Researcher: The target is a DUF1320 domain-containing protein: MRPNTLAEAVDRIRSGTAQDVALAEFVDSFDLAATTAARYACLADEPLLSRDPKLDALVGAIAEYLAKQYRLGEVPGWASGPSRRLAQPWFTATGATAGMREYLTYSSPAEFASRNIFTEERPLRRARSELTHESPTKS

The starting design is a 75-residue minibinder: MDYLDGFGFTEEQKRIIKEAFRRYYRKNLSKRATAKRLVRKLGAETLIAKFSLFSNEEMLVRFLAFILSRLERER

Backbone model:
């Protein structure tokens, strides 16, 4: 079965699916892909531009981050395009105080920060998988 | 200007953090162990409710360790 792609997730968002839902479902499909080739195929097709510059940059950051995190061997060329970075800083925590902005500048992964996206250290980590295997909550 | 004011902590939370920092600094304790104790003293659920960015204890530990490092720089 072909896994859902990032381009398809953006199509769903453009058609009215909530952004956080579409991207979370994509990350789940990406995590479940059985091979490096299947994972790369999830990223290979360029998403349509969404009319939201923040989303357009975010998907570029997601593509590069996942390609490097899973050691896919290459990053899709479209992810370095000019529409895939922001001209001004975006702090993803709404209403962030000055201290929280300092923390996000420190914590944001290079793939996000290079596109002016300042987020937490592990932005695609699922809380559910942390709770089952790697989360310290089972102390 | 109190550095901790930049994060929106309550006065009680700031007191707890400053006490932990003073022991950490004076006794050269482990930064990570100190951050873990702070999460327990402040309450992980309380901190997660306060800072929606964080969803688990490990993120809170890293955040408080960052704060300890910055308090250290202020001296």
């Amino acid at each position: 079965m072909r896994p859902n792609t990032l381009a398809e997730a953006v199509d769903r968002i453009r058609s009215g699916t909530a952004q956080d839902v579409a991207l979370a479902e994509f990350v789940d499909s990406f995590d479940l892909a059985a091979t490096t080739a299947a994972r790369y195929a999830c990223l290979a097709d360029e998403p349509l531009l969404s009319r939201d510059p923040k989303l357009d940059a975010l998907v570029g950051a997601i593509a590069e981050y996942l390609a490097k995190q899973y050691r896919l061997g290459e990053v899709p060329g479209w992810a370095s395009g000019p529409s895939r970075r922001l001209a001004q800083p975006w702090f993803t925590a709404t209403g962030a105080t000055a201290g929280m902005r300092e923390y996000l500048t420190y914590s944001s992964p290079a793939e996000f920060a290079s596109r002016n996206i300042f987020t937490e250290e592990r932005p695609l980590r699922r809380a559910r998988s942390e709770l089952t295997h790697e989360s310290p909550t089972k102390s | 200007m109190d550095y901790l004011d930049g994060f929106g902590f309550t006065e009680e939370q700031k007191r707890i953090i400053k006490e932990a920092f003073r022991r950490y600094y004076r006794k050269n304790l482990s930064k990570r162990a100190t951050a873990k104790r702070l999460v327990r003293k402040l309450g992980a659920e309380t901190l997660i409710a306060k800072f929606s960015l964080f969803s688990n204890e490990e993120m809170l530990v890293r955040f408080l360790a960052f704060i300890l490092s910055r308090l250290e720089r202020e001296r």

How does it sit?

Modeller: All structures and binding effects here are computed, with nothing measured. The binder's Phe7, Phe51, Leu53, Phe54, Phe63 and Phe66 cover a target helix bearing Met100, Tyr103, Leu104 and Tyr106. Binder Tyr3, Arg70 and Arg73 converge on target Glu102, while binder Met59 and Arg62 meet a target loop at Glu120 and Glu121. Throughout, residues numbered above 75 are the target's and the rest are the binder's.

Researcher: Would alanine in place of Tyr3 and isoleucine in place of Phe66 make binding worse or better?

Modeller: Far worse, by prediction. Tyr3, in the first helix, hydrogen-bonds to Glu102, and Phe66, in the fifth, lies against Glu102, Tyr103 and Tyr106. Without those rings the binder has no reliable placement, and either loss could be responsible.

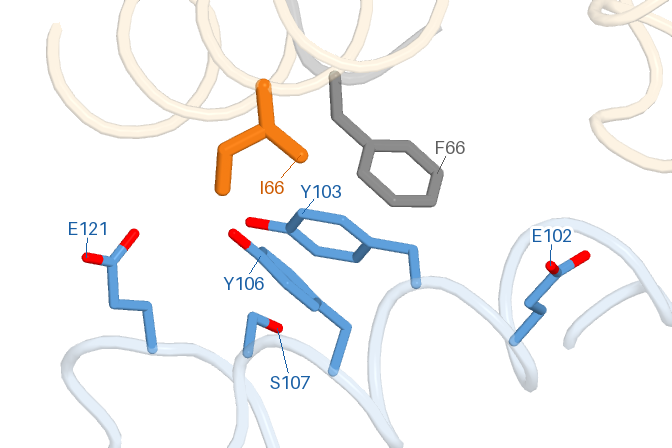
Isoleucine (orange) in place of Phe66 (gray), with target Glu102, Tyr103 and Tyr106 (blue). Dashes in these pictures mark polar contacts in a single prediction; the text counts only contacts that most of the models share.

Researcher: True or false: asparagine in place of Ser55 and glutamine in place of Arg70 would cost some binding.

Modeller: True, predicted binding drops. Arg70's salt bridge to Glu102 becomes a hydrogen bond from a neutral side chain, probably a weaker link. In the loop, Ser55 has no steady partner and Asn55 only grazes Glu130.

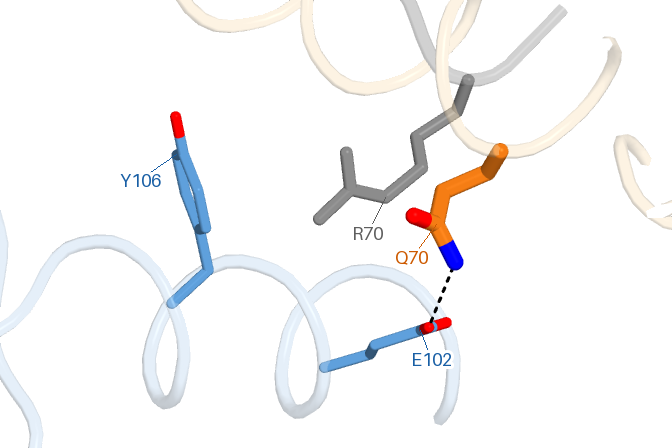
Glutamine in place of Arg70, with target Glu102 and Tyr106.

Researcher: Does a design with leucine in place of both Gly6 and Phe66 lose or gain affinity?

Modeller: It loses a great deal of predicted affinity. Gly6, in the first helix, hydrogen-bonds through its backbone to Thr97 and Gly99, and Phe66 supplies a broad aromatic face. The new design's position is too uncertain to show which change matters.

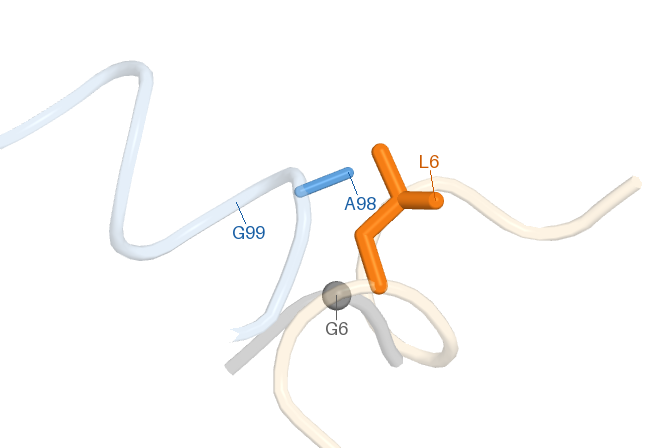
Leucine in place of Gly6, with target Ala98 and Gly99.

Researcher: Label arginine in place of Glu57 with isoleucine in place of Arg62 as gain, loss or neutral.

Modeller: A predicted loss. Both are in the fifth helix, where position 57 has no lasting contact either way. Arg62 forms a salt bridge with Glu121, whereas isoleucine merely brushes Glu121 and Tyr103, so the missing charge pair is the likelier cause.

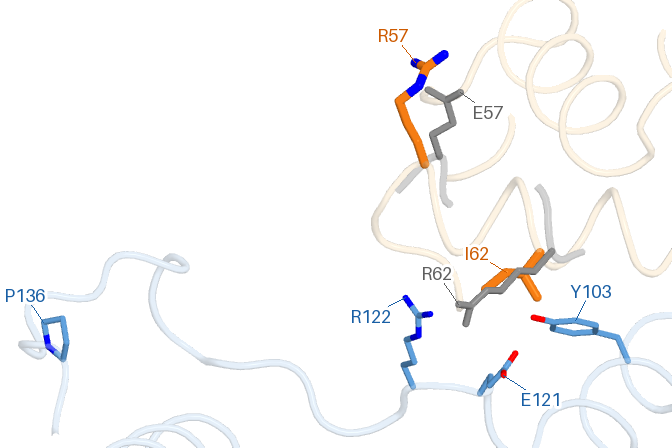
Isoleucine in place of Arg62 and arginine in place of Glu57, with target Tyr103, Glu121 and Arg122.

Researcher: How would arginine in place of both Phe63 and Phe66 change the interaction?

Modeller: It is expected to weaken it greatly. Phe63 rests on Met100 and Tyr103, a helical turn from Phe66. No dependable arrangement emerges with the arginines, plausibly because burying charges on this hydrophobic patch is costly.

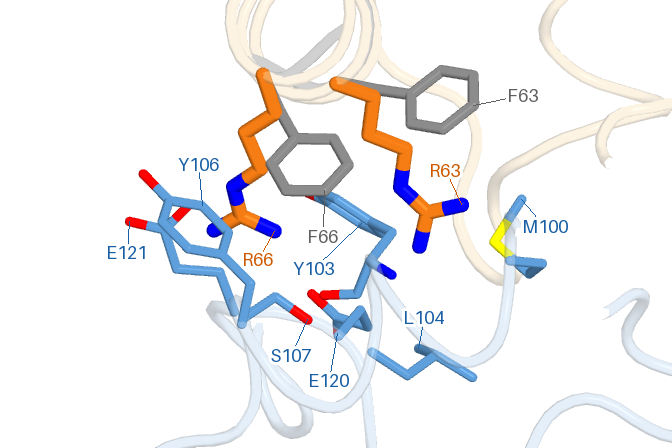
Arginine in place of Phe63 and Phe66, overlaid on the earlier pose, with target Met100, Tyr103 and Tyr106.

Researcher: Is binding preserved with leucine in place of Tyr3 and alanine in place of Arg70?

Modeller: No, modelled binding is sharply reduced, and the docking becomes uncertain. Neither replacement can supply the old hydrogen bond or salt bridge to Glu102, which suggests that this glutamate needs polar partners.

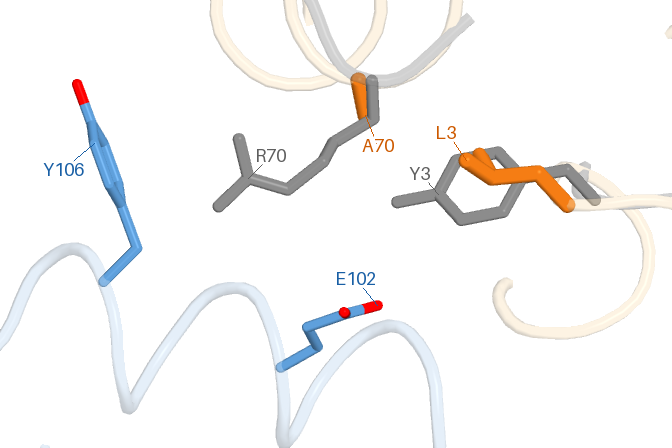
Alanine in place of Arg70 and leucine in place of Tyr3, with target Glu102 and Tyr106.

Researcher: Would leucine in place of Phe66 and phenylalanine in place of Arg70 be worse or better?

Modeller: Far worse in the prediction, with no clear binding position. The ring against Tyr103 and Tyr106 goes, along with a salt bridge to Glu102. A new ring one turn along apparently cannot compensate.

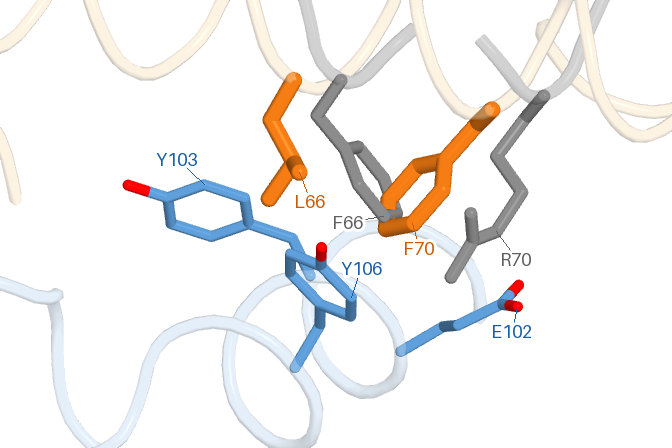
Leucine in place of Phe66 and phenylalanine in place of Arg70, with target Glu102, Tyr103 and Tyr106.

Researcher: True or false: leucine in place of Gly6 and glutamate in place of Ser55 would cost some binding.

Modeller: False; it gains predicted binding and becomes the best design so far. Leu6 keeps the backbone bonds to Thr97 and Gly99, Glu55 adds a salt bridge to Arg125, and Arg62 picks one up with Glu120. Neither swap can take sole credit, but since Leu6 is tolerated here, its earlier failure alongside Leu66 points toward position 66.

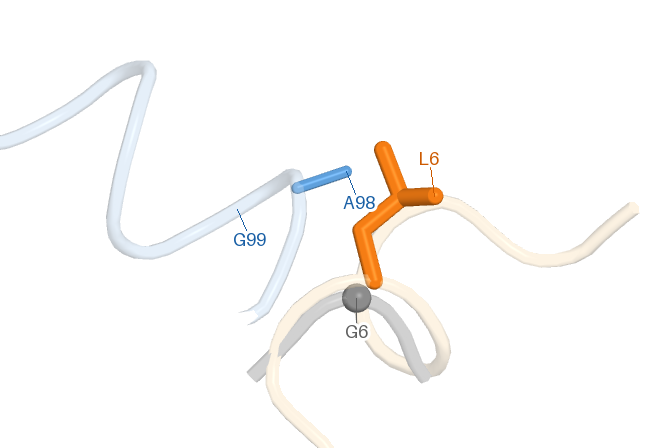
Leucine in place of Gly6, with target Ala98 and Gly99.

Researcher: Does adding tyrosine in place of Phe63 and methionine in place of Ser69 lose or gain affinity?

Modeller: It gains predicted affinity, and both swaps carry forward. Tyr63 still covers Met100 and Tyr103, while Met69 reaches from the fifth helix to Tyr106, where serine had no stable contact. That added hydrophobic coverage may help. Elsewhere, Leu6 meets Ala98, and Leu53 leaves Tyr103 and Leu104.

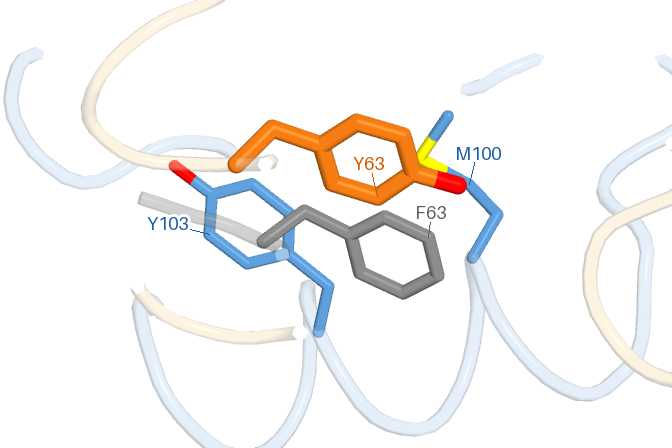
Tyrosine in place of Phe63, with target Met100 and Tyr103.

Researcher: Gain, loss or neutral: leucine in place of Phe66 with lysine in place of Arg70?

Modeller: A large computed loss, with no trustworthy placement. Lysine keeps a positive charge for Glu102, but that is evidently insufficient when both arginine's shape and Phe66's ring are gone.

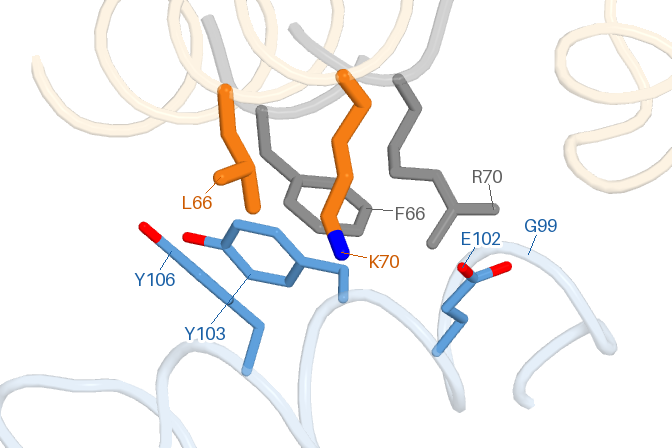
Leucine in place of Phe66 and lysine in place of Arg70, with target Glu102, Tyr103 and Tyr106.

Researcher: How would arginine in place of Glu55 and tyrosine in place of Phe66 change the interaction?

Modeller: The prediction is about the same, so neither is kept. Tyr66 retains the ring's contacts and adds a hydrogen bond to Glu102. Glu55 only skims Arg125 in the best design so far, and Arg55 puts a like charge beside it. The effects may cancel, or both may be small.

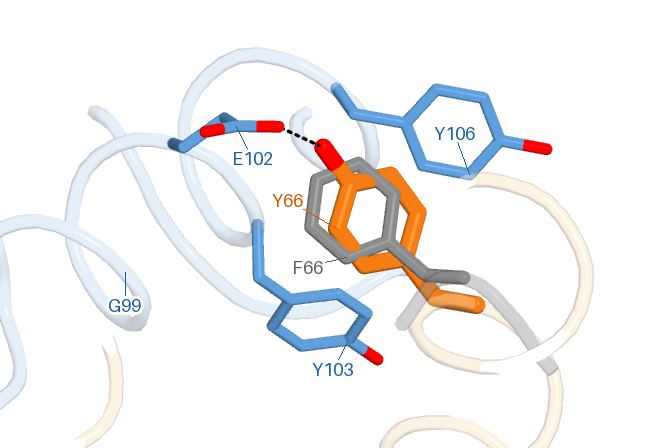
Tyrosine in place of Phe66, with target Glu102, Tyr103 and Tyr106.

Researcher: Is binding preserved with histidine in place of Glu55 and leucine in place of Phe66?

Modeller: No, predicted binding falls steeply and the binder's position is unresolved. Glu55's contact with Arg125 is marginal here, so suspicion falls on leucine, which lacks a flat face to set against Tyr103 and Tyr106.

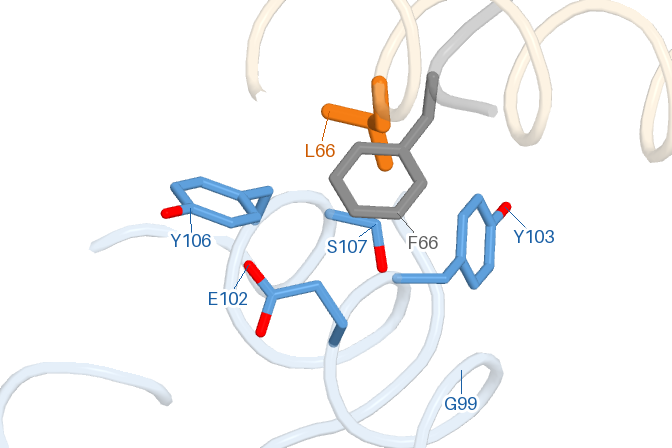
Leucine in place of Phe66, with target Glu102, Tyr103 and Tyr106.

Researcher: Would lysine in place of Tyr3 and asparagine in place of Arg62 make binding worse or better?

Modeller: Worse, as modelled. Despite its charge, Lys3 does not take over tyrosine's bond to Glu102. Asn62 touches Glu121 but cannot reproduce arginine's salt bridges to Glu120 and Glu121. Leu6 also slips off Ala98, so several losses may contribute.

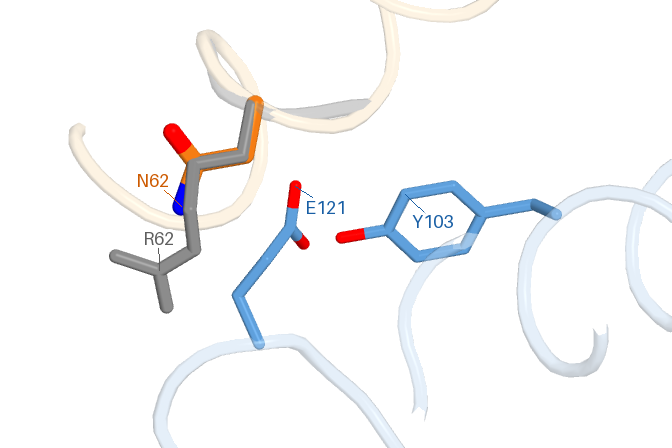
Asparagine in place of Arg62, with the old binder overlaid on the new pose beside target Tyr103 and Glu121.

Researcher: True or false: alanine in place of both Leu53 and Phe66 would cost some binding.

Modeller: True, and the predicted cost is large, leaving no credible bound arrangement. From the loop, Leu53 now nestles against Ala93, Met100 and Glu120. Alanine's methyl group is probably too small to fill either that space or Phe66's.

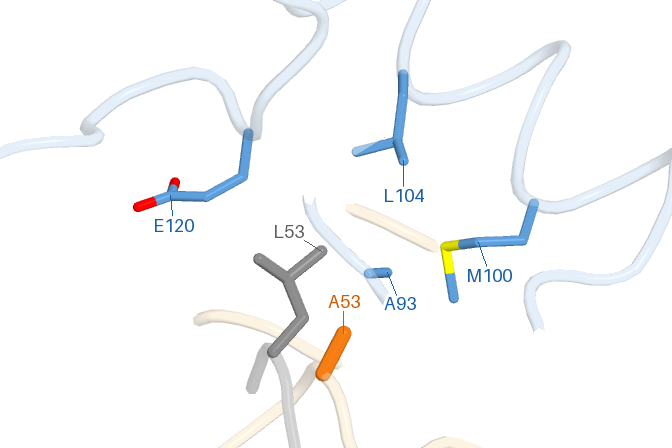
Alanine in place of Leu53, with target Ala93, Met100, Leu104 and Glu120.

Researcher: Does isoleucine in place of Leu53 with glutamine in place of Met59 lose or gain affinity?

Modeller: It gains computed affinity and becomes the best design so far. Ile53 keeps Ala93 and Met100 and trades Glu120 for hydrophobic Leu104. In the fifth helix, Gln59 lies against Glu120 as methionine did, but its amide adds a hydrogen bond. Phe54 also reaches Glu120. Both swaps seem to match their surroundings better, though their shares are unknown.

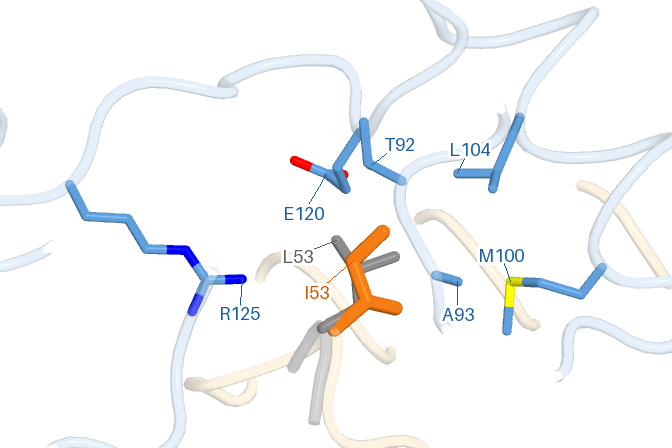
Isoleucine in place of Leu53, with target Ala93, Met100, Leu104 and Glu120.

Researcher: Label methionine in place of Glu55 with isoleucine in place of Phe66 as gain, loss or neutral.

Modeller: A heavy predicted loss, without a well-defined complex. Glu55 has its salt bridge to Arg125 in the best design so far, and methionine cannot form one. Isoleucine also removes the ring at 66, probably the greater harm.

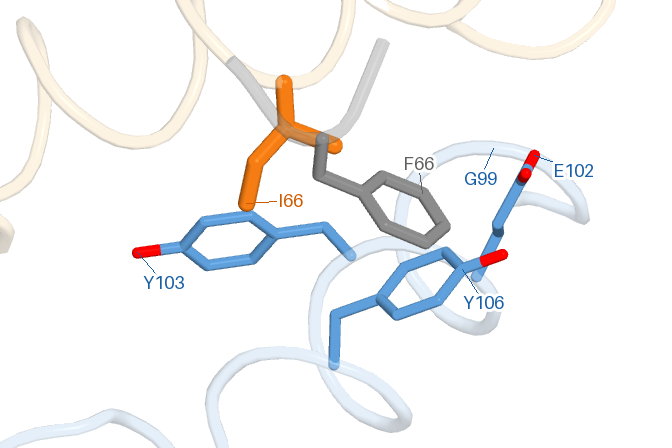
Isoleucine in place of Phe66, with target Glu102, Tyr103 and Tyr106.

Researcher: How would isoleucine in place of Phe66 and phenylalanine in place of Met69 change the interaction?

Modeller: It is predicted to weaken it severely, leaving the placement in doubt. Both original residues touch Tyr106. A ring at 69 apparently cannot stand in for one at 66, which also reaches Glu102 and Tyr103.

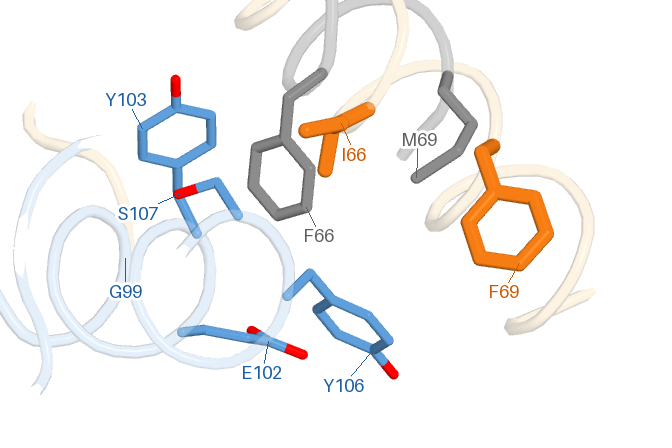
Isoleucine in place of Phe66 and phenylalanine in place of Met69, with target Glu102, Tyr103 and Tyr106.

Researcher: Is binding preserved with leucine in place of both Phe7 and Phe51?

Modeller: No, predicted binding is reduced. Leu7 still meets Gly99, but in the loop Leu51 hardly reaches Met100, where Phe51 rested. Although Arg70 settles against Glu102, the hydrogen bonds from Tyr3 to Glu102 and Leu6 to Gly99 disappear. The larger rings may help seat the first helix.

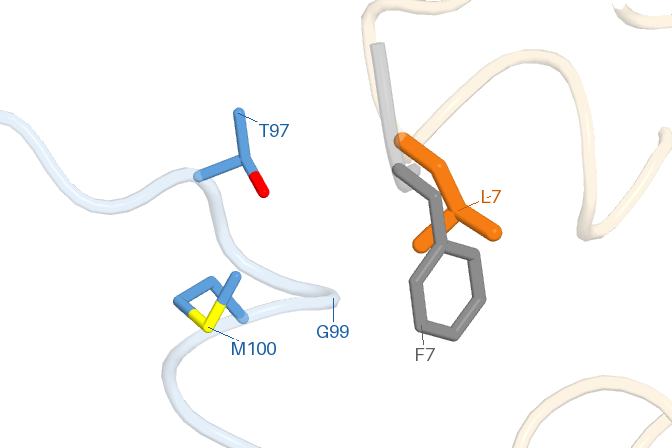
Leucine in place of Phe7, with target Thr97, Gly99 and Met100.

Researcher: Would glycine in place of Glu55 and methionine in place of Gln59 be worse or better?

Modeller: Worse, by prediction. Glycine gives up the salt bridge to Arg125, and methionine stays against Glu120 without the hydrogen bond. Either missing polar link could account for the drop.

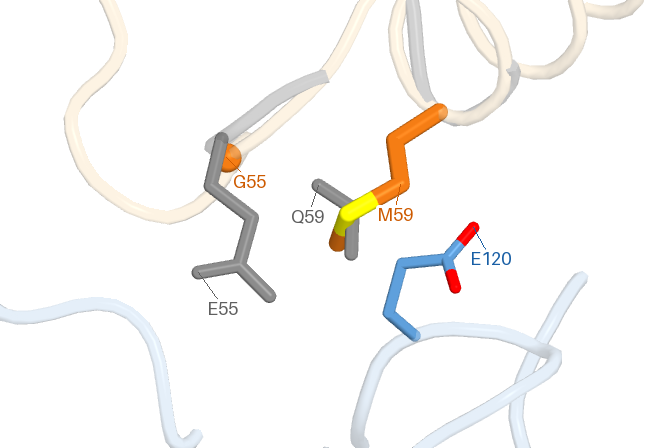
Methionine in place of Gln59 and glycine in place of Glu55, with the old binder overlaid on the new pose beside target Glu120.

Researcher: Which design is best overall?

Modeller: The one carrying Leu6, Ile53, Glu55, Gln59, Tyr63 and Met69. Its interface is confidently modelled, and it is predicted to bind far better than the start.

Its sequence is: MDYLDLFGFTEEQKRIIKEAFRRYYRKNLSKRATAKRLVRKLGAETLIAKFSIFENEEQLVRYLAFILMRLERER

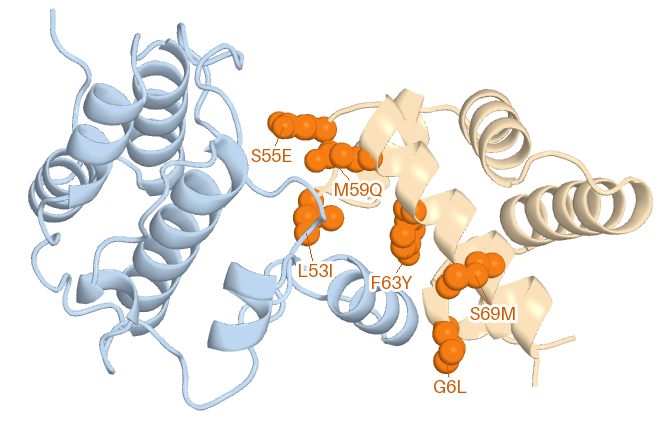
The whole final complex, with the target pale blue, the binder pale orange and the side chains that differ from the start as orange spheres.

Researcher: What does this target want from a binder?

Modeller: The predictions favor a hydrophobic centre bordered by matched polar groups, though swaps came in pairs, so individual roles are inferred. The clearest preference is an aromatic ring at binder position 66, phenylalanine or tyrosine, against target Tyr103 and Tyr106. Around it, they favor rings at 7, 51, 54 and 63, isoleucine at 53 and methionine at 69, covering the target helix from Gly99 to Tyr106. Position 6 bonds through its backbone and has room for leucine.

At the border, they favor Tyr3 and Arg70 for target Glu102, Gln59 and Arg62 for the target's acidic Glu120 and Glu121, and Glu55 for target Arg125, though that bridge is less consistent. They disfavor aliphatic or charged residues at 66, shrinking the rings at 7 and 51 together, and stripping the target's glutamates of their hydrogen bonds and salt bridges.